# Editing a minibinder against MsrA

The target was peptide methionine sulfoxide reductase MsrA.

Target sequence: MIIGGIIFTDVTMELFEKLRNEGYEVTTFAAGSFWIAEAIFRRVQGVVATAVGYMGGELEYPTYEEVSVGDTGHVEVVQIVYDPKVVPYGKLLELFWELHNPTAPDEKGEKVPGQYGSVIFYHNEDQKSLAILSKKEIESSGKFRKDIITEIRPATRFFRAKEYHQQYFEKTASGGHIIK

Starting binder sequence: MEPTYEEYKERLSPEELREWLVNYADKPLSQNNTPKGIIMAFMLYYGIEKERAEDLVEEALKRRQ

Structure prediction before any mutation:
Amino acid sequence: MIIGGIIFTDVTMELFEKLRNEGYEVTTFAAGSFWIAEAIFRRVQGVVATAVGYMGGELEYPTYEEVSVGDTGHVEVVQIVYDPKVVPYGKLLELFWELHNPTAPDEKGEKVPGQYGSVIFYHNEDQKSLAILSKKEIESSGKFRKDIITEIRPATRFFRAKEYHQQYFEKTASGGHIIK
Amino acid sequence: MEPTYEEYKERLSPEELREWLVNYADKPLSQNNTPKGIIMAFMLYYGIEKERAEDLVEEALKRRQ
Repeated sequence: MIIGGIIFTDVTMELFEKLRNEGYEVTTFAAGSFWIAEAIFRRVQGVVATAVGYMGGELEYPTYEEVSVGDTGHVEVVQIVYDPKVVPYGKLLELFWELHNPTAPDEKGEKVPGQYGSVIFYHNEDQKSLAILSKKEIESSGKFRKDIITEIRPATRFFRAKEYHQQYFEKTASGGHIIK
Repeated sequence: MEPTYEEYKERLSPEELREWLVNYADKPLSQNNTPKGIIMAFMLYYGIEKERAEDLVEEALKRRQ
């Protein structure tokens, strides 16, 4: 994660406090492939930074290949720094539900690898409360016919994916290594 | 270095570009992403009009059946 030219490999309680003191919040979503999730969240007004990586498993410093095997417990995540005065967390949650399928796998045995799972990683009690409420609201809305299996978990250590995964759609759209 | 979308747009015929885009959509569909998210990415990053992006993703879905 890059904020003001500083590269963050971990998001610690110290960093969260600094960001909150500057008026920003941080949250982390697993919503399918992190390429698509980052691409969409980066375009939301009020989102000031994103990074993609892995969270939720025990293996430290996992590679993409290791996570792809599916036995690490890690999921692909986008980590989002946002200004809550411009975009409230509830708005980010609305978008979260639109970008992936948060229901159980199909009966036909089509498997979604665990790395593309549905998880809301909260960074504070307000996010936890709003995530729980949002999940109940989506469950009662009729938008999804199957049970919502999204986990709501405390954020753990964020393992930043290699640079070529970061801002993938921007880099592949127009040759982003050349700036006018 | 992989070619960018703009480089493919210059190199490929309309038919070839369509095929590339349909195949490109297949991967995120297999990775638990919704058609809506992919359509939004095509519109926001590739400048593809909504109706065309919908058609491309619908074709990718048909091929997965």

All structures and effects described here came from a prediction model rather than from measurement, and real binding may differ.

## 1. Thr34→Ser + Leu44→Met

The binder's loop residue Thr34 hydrogen-bonded to the target backbone at Glu98 and Leu99 and rested against Leu99 and His100. Leu44, in the binder's third helix, lay against target Arg43 and bonded to it through its backbone.

Predicted affinity was higher, and this candidate became the running best. Ser34 kept threonine's contacts, while Met44 kept leucine's and also reached target Ile40, although binder Asn33 lost a hydrogen bond to the target's Leu99 backbone. Methionine's longer, flexible side chain may have covered more nonpolar surface, but neither edit was tested alone.

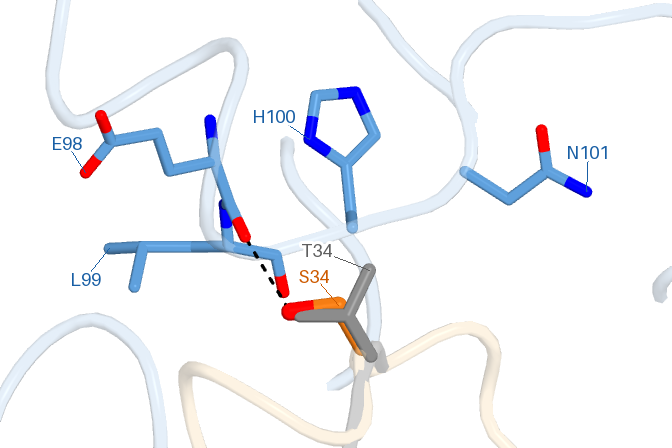
Thr34→Ser beside target Glu98, Leu99, His100 and Asn101, with the old side chain in gray, the new one in orange and target residues in blue. These views use one predicted model apiece and draw its polar contacts as dashes; the discussion ignores those that don't recur across predictions.

## 2. Ile38→Tyr + Tyr45→Phe

Both edits fell in the binder's third helix. Ile38 only grazed target Ile36, whereas Tyr45 lay against target Ala39, Arg43, Phe169 and Glu170 and hydrogen-bonded to the Ala39 backbone.

The pair was predicted to be strongly deleterious and was dropped. No reliable binding pose emerged. Phenylalanine lacks the hydroxyl needed for that bond, and a tyrosine at 38 may have been too bulky; either could have been responsible.

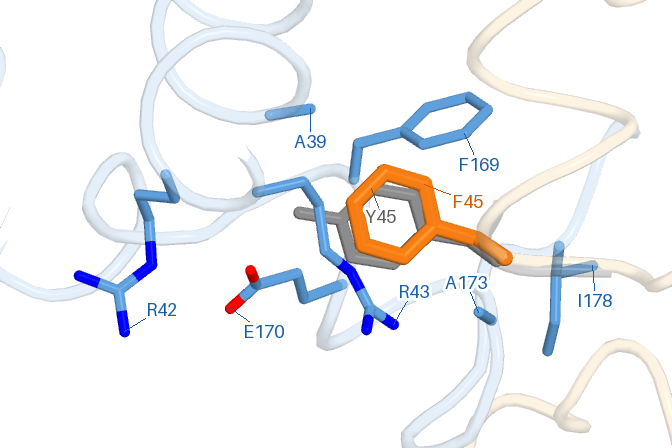
Tyr45→Phe among target Ala39, Arg43, Phe169 and Glu170.

## 3. Asn32→Asp + Asn33→Leu

In the binder's loop between the second and third helices, Asn32 hydrogen-bonded to the target backbone at Asn101 and Tyr116 and touched Val112. Asn33 bonded to the backbone of target Ala31 and Ser33 and touched Ile36.

Predicted affinity fell sharply, so the running best stood. The model could not place this candidate with confidence. Aspartate cannot donate hydrogen bonds to backbone carbonyls as an amide can, and leucine brings nonpolar bulk, so both plausibly suited this polar site poorly.

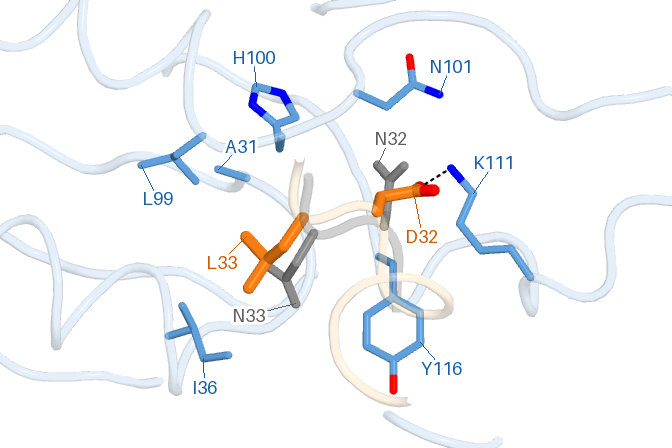
Asn32→Asp + Asn33→Leu near target Ala31, Ile36, Asn101 and Tyr116.

## 4. Asn32→Leu + Ala41→Gly

This candidate replaced the binder's Asn32, with its bonds to target Asn101 and Tyr116, along with Ala41, whose methyl group in the third helix met target Phe169.

Together the edits were predicted to be highly deleterious, and neither was kept. With no trustworthy pose, the cause remained uncertain. Leucine offers no side-chain hydrogen bonds, while glycine removes the methyl and tends to destabilize a helix.

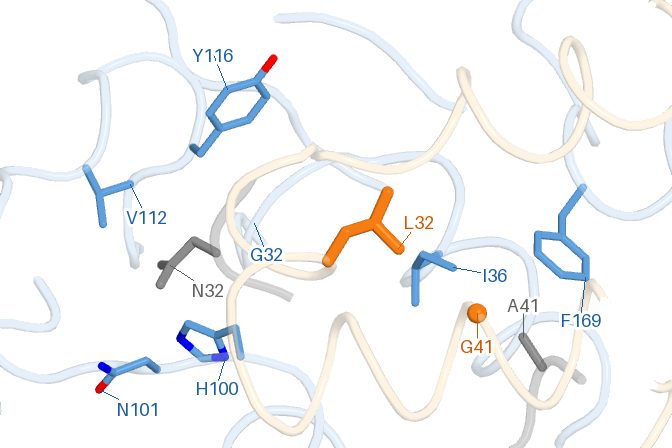
Asn32→Leu + Ala41→Gly, with the variant laid onto the earlier design's pose beside target Asn101, Val112, Tyr116 and Phe169.

## 5. Ala41→Asn

Here the only edit was to binder Ala41, the small helical residue facing target Phe169.

Predicted affinity was much lower, and alanine stayed. Asn41 touched target Ile36 as well as Phe169, but binder Phe42 and Tyr46 both lost contact with Phe169. The amide probably gave up water without finding a hydrogen-bond partner on this nonpolar patch, and seemed to disturb its neighbors too.

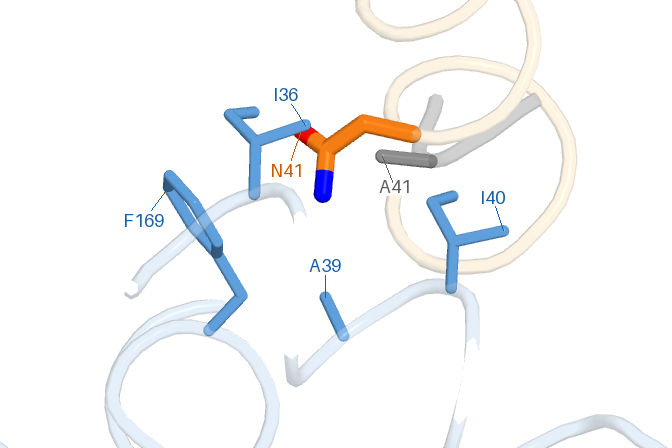
Ala41→Asn facing target Ile36, Ala39, Ile40 and Phe169.

## 6. Tyr5→Arg

Tyr5, in the binder's first helix, shared a backbone hydrogen bond with target Thr172 and leaned on Ala173.

The edit was predicted to be deleterious and was not carried forward. Arg5 made no lasting contact with the target, and binder Thr4 came away from target Thr172 and Ser174. Since even the backbone bond disappeared, the aromatic ring may have helped hold this end of the binder in position.

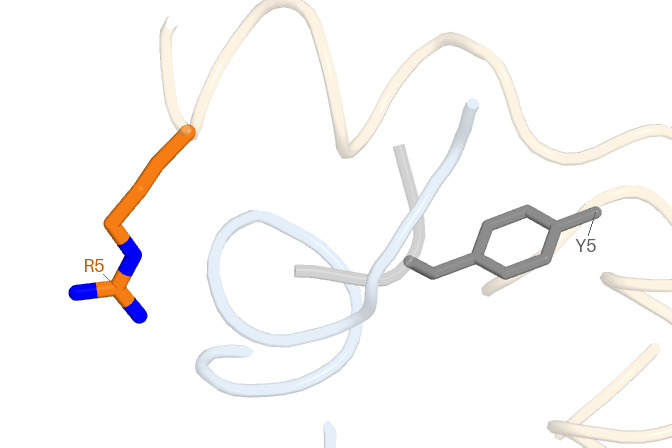
Tyr5→Arg, with the old binder laid onto the new pose and no target residue close enough to be drawn.

## 7. Glu6→Lys + Gln31→Arg

The binder's Glu6, in the first helix, made a backbone hydrogen bond with target Ala173. Gln31, in the second helix, both touched and hydrogen-bonded to target Ser33 and Tyr116.

Predicted affinity was essentially unchanged, and the running best was retained. Lys6 exchanged the Ala173 bond for a contact with target Gly175, and binder Thr4 lost target Ser174. Arg31 preserved glutamine's contacts except for the side-chain bond to target Ser33. Long polar side chains apparently served similarly here, though opposing effects could have canceled.

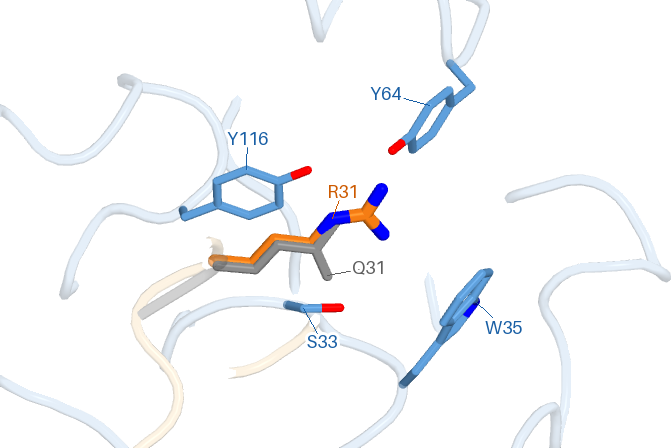
Gln31→Arg beside target Ser33, Trp35, Tyr64 and Tyr116.

## 8. Asn32→Tyr + Met44→Tyr

Tyrosines replaced binder Asn32, which sat by target Asn101, Val112 and Tyr116, and binder Met44, which lay across target Ile40 and Arg43.

The result was a large drop in predicted affinity, and the candidate was discarded. No convincing complex was modelled. A rigid ring might have crowded either site, but the paired edits did not show which.

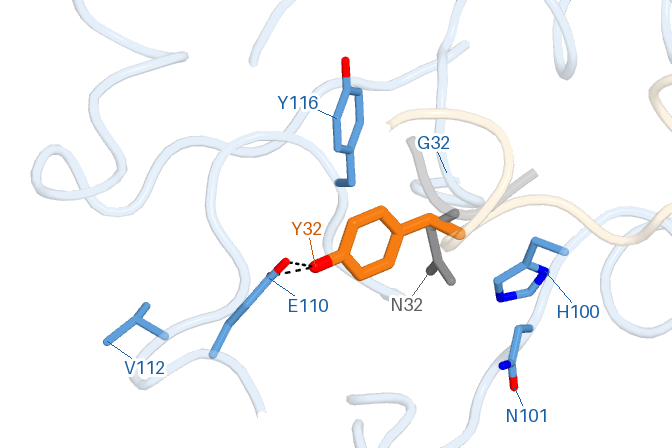
Asn32→Tyr near target Asn101, Glu110, Val112 and Tyr116.

## 9. Pro28→Phe

Pro28, in the binder's second helix, touched only Ile36 on the target.

This edit was predicted to be beneficial and entered the running best. Phe28 kept Ile36 and extended to target Trp35 and Phe169. Elsewhere, binder Glu2 gained a hydrogen bond to target Tyr168, while binder Phe42 lost contact with Phe169. The likeliest explanation was that the phenyl ring covered an aromatic, hydrophobic patch that proline was too short to span.

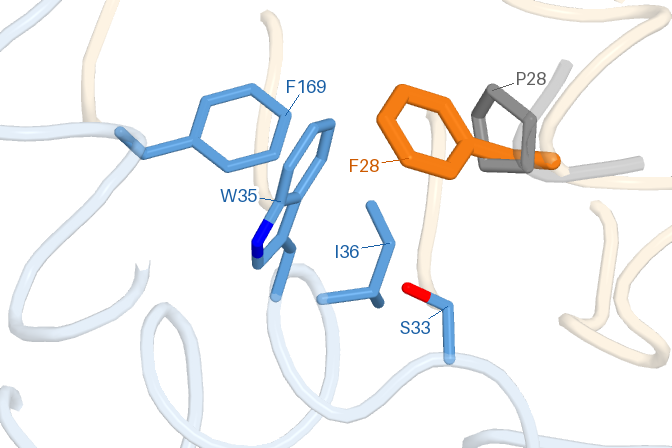
Pro28→Phe against target Ser33, Trp35, Ile36 and Phe169.

## 10. Asn33→Ser + Ala41→Val

The binder's loop residue Asn33 bonded to the backbone of target Ala31 and Ser33 and touched Ile36, while its Ala41 met only target Phe169.

Predicted affinity rose, making this the new running best. Binder Ser33 kept the Ile36 contact but neither hydrogen bond. Val41 nestled against target Ile36, Ile40 and Phe169, binder Phe28 added target Ser33, and Met44's intermittent contact with Ile40 reappeared.

Valine probably filled the nonpolar patch without the polar penalty suspected for asparagine in candidate 5. Serine may have contributed too, since the edits were not separated. Either way, Asn33's hydrogen bonds were dispensable in this combination.

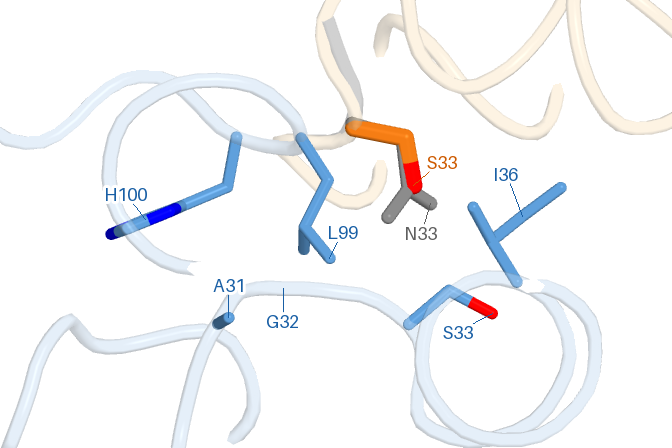
Asn33→Ser beside target Ala31, Ser33, Ile36 and Leu99.

## 11. Phe28→Met + Tyr46→Ala

The binder's Phe28 covered target Ser33, Trp35, Ile36 and Phe169, and its Tyr46, in the third helix, rested on target Phe169 and Ala173.

Predicted affinity was far lower, so both rings stayed. Met28 reached only Ile36, and Ala46 had no persistent target contact. Binder Thr4 and Met44 also lost target Ser174 and Ile40, respectively. Removing aromatic cover from around Phe169 was the likely cost, though each edit's share was unknown.

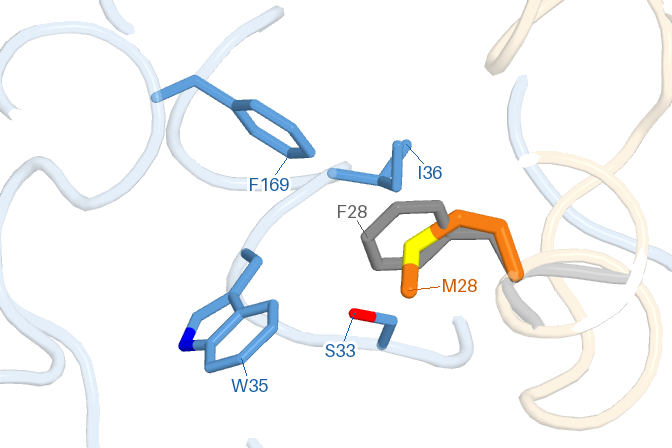
Phe28→Met beside target Ser33, Trp35, Ile36 and Phe169.

## 12. Asn32→Gln

In the running best, binder Asn32 hydrogen-bonded to the target backbone at Asn101 and Tyr116 and touched Asn101 and Val112.

Lengthening it by one methylene was predicted to be neutral, and asparagine was retained. Gln32 kept the bonds to Asn101 and lay against Tyr116 instead of bonding to it, but no longer rested on Asn101 or Val112. This suggested that an amide able to reach the Asn101 backbone mattered more than its exact length.

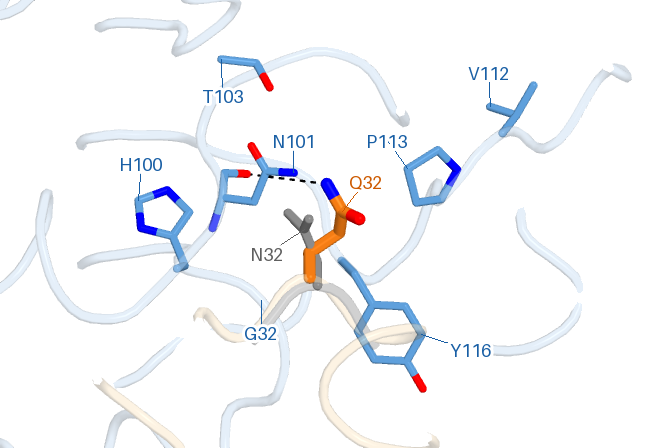
Asn32→Gln near target Asn101, Val112, Pro113 and Tyr116.

## 13. Asn32→Gly + Ser33→Met

These edits replaced binder Asn32, bonded to target Asn101 and Tyr116, and binder Ser33, which touched only target Ile36.

The combination was predicted to be deleterious and was set aside. Gly32 retained only the backbone bond with Asn101, while Met33 spread over target Gly32, Ser33, Ile36, Leu99 and His100. Binder Gln31 lost its side-chain bond to target Ser33, and binder Ser34 and Met44 lost their packing against target Leu99 and Ile40, respectively. Methionine's wider reach may have failed to offset the missing amide, or may itself have displaced the loop.

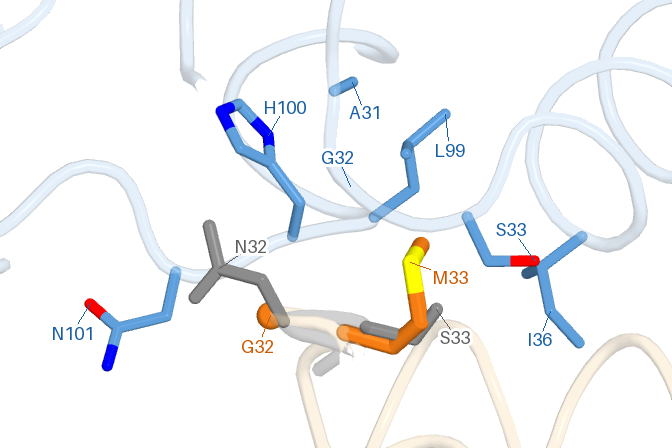
Asn32→Gly + Ser33→Met among target Gly32, Ser33, Ile36, Leu99, His100 and Asn101.

## 14. Ser34→Thr + Tyr46→Lys

Binder Ser34, which engaged target Glu98, Leu99 and His100, reverted to threonine, and lysine replaced the Tyr46 ring lying on target Phe169 and Ala173.

Predicted affinity dropped steeply, leaving the running best in place. Thr34 reproduced serine's contacts, but Lys46 found no stable partner. Binder Thr4, Tyr5 and Met44 also lost target Ser174, Ala173 and Ile40, respectively. As in candidate 11, losing the ring at 46 was the main suspect, although it was never tested alone.

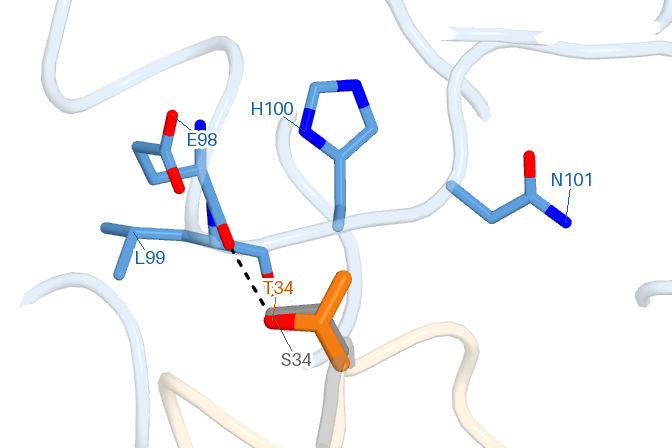
Ser34→Thr beside target Glu98, Leu99, His100 and Asn101.

## 15. Thr4→Ser

Thr4, in the loop before the binder's first helix, touched target Thr172, Ser174 and Gly175.

The edit made no appreciable difference to predicted affinity and was not adopted. Ser4 kept Thr172 and Gly175 but lost Ser174, suggesting that the methyl group and that peripheral contact contributed little.

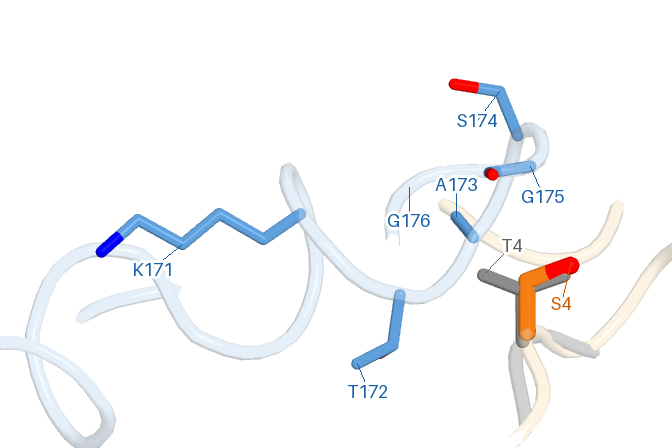
Thr4→Ser alongside target Thr172, Ala173, Ser174 and Gly175.

## The final design

The overall best was candidate 10, which carried Pro28→Phe + Asn33→Ser + Thr34→Ser + Ala41→Val + Leu44→Met. Its interface was modelled with confidence, and its predicted affinity was much higher than that of the starting binder.

Final binder sequence: MEPTYEEYKERLSPEELREWLVNYADKFLSQNSSPKGIIMVFMMYYGIEKERAEDLVEEALKRRQ

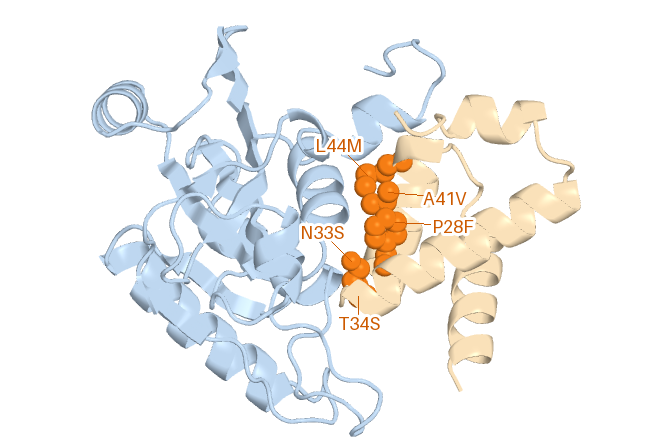
The whole final complex, with the target in pale blue, the binder in pale orange and the side chains that differ from the start as orange spheres.

## What the predictions favored against MsrA

Above all, the predictions favored nonpolar cover over the target's Trp35, Ile36, Ile40 and Phe169. The binder supplied it with an aromatic ring at 28, a compact hydrophobic residue at 41, a flexible one at 44 and tyrosines at 45 and 46. Of these, only Phe28 was shown to improve predicted affinity on its own.

Along the target backbone at Glu98, Leu99 and Asn101, they favored a polar binder loop, with an amide at 32 and small hydroxyl-bearing residues at 33 and 34. Near target Thr172 and Ala173, they favored keeping binder Tyr5, while positions 4, 6 and 31 tolerated the polar replacements tried.

The clearest edits to avoid were asparagine at 41 and arginine at 5. On the weaker evidence of paired edits, the predictions also argued against losing the ring at 46, the hydroxyl at 45 or the amide at 32, against glycine at 41, and against added bulk at 33, 38 or 44.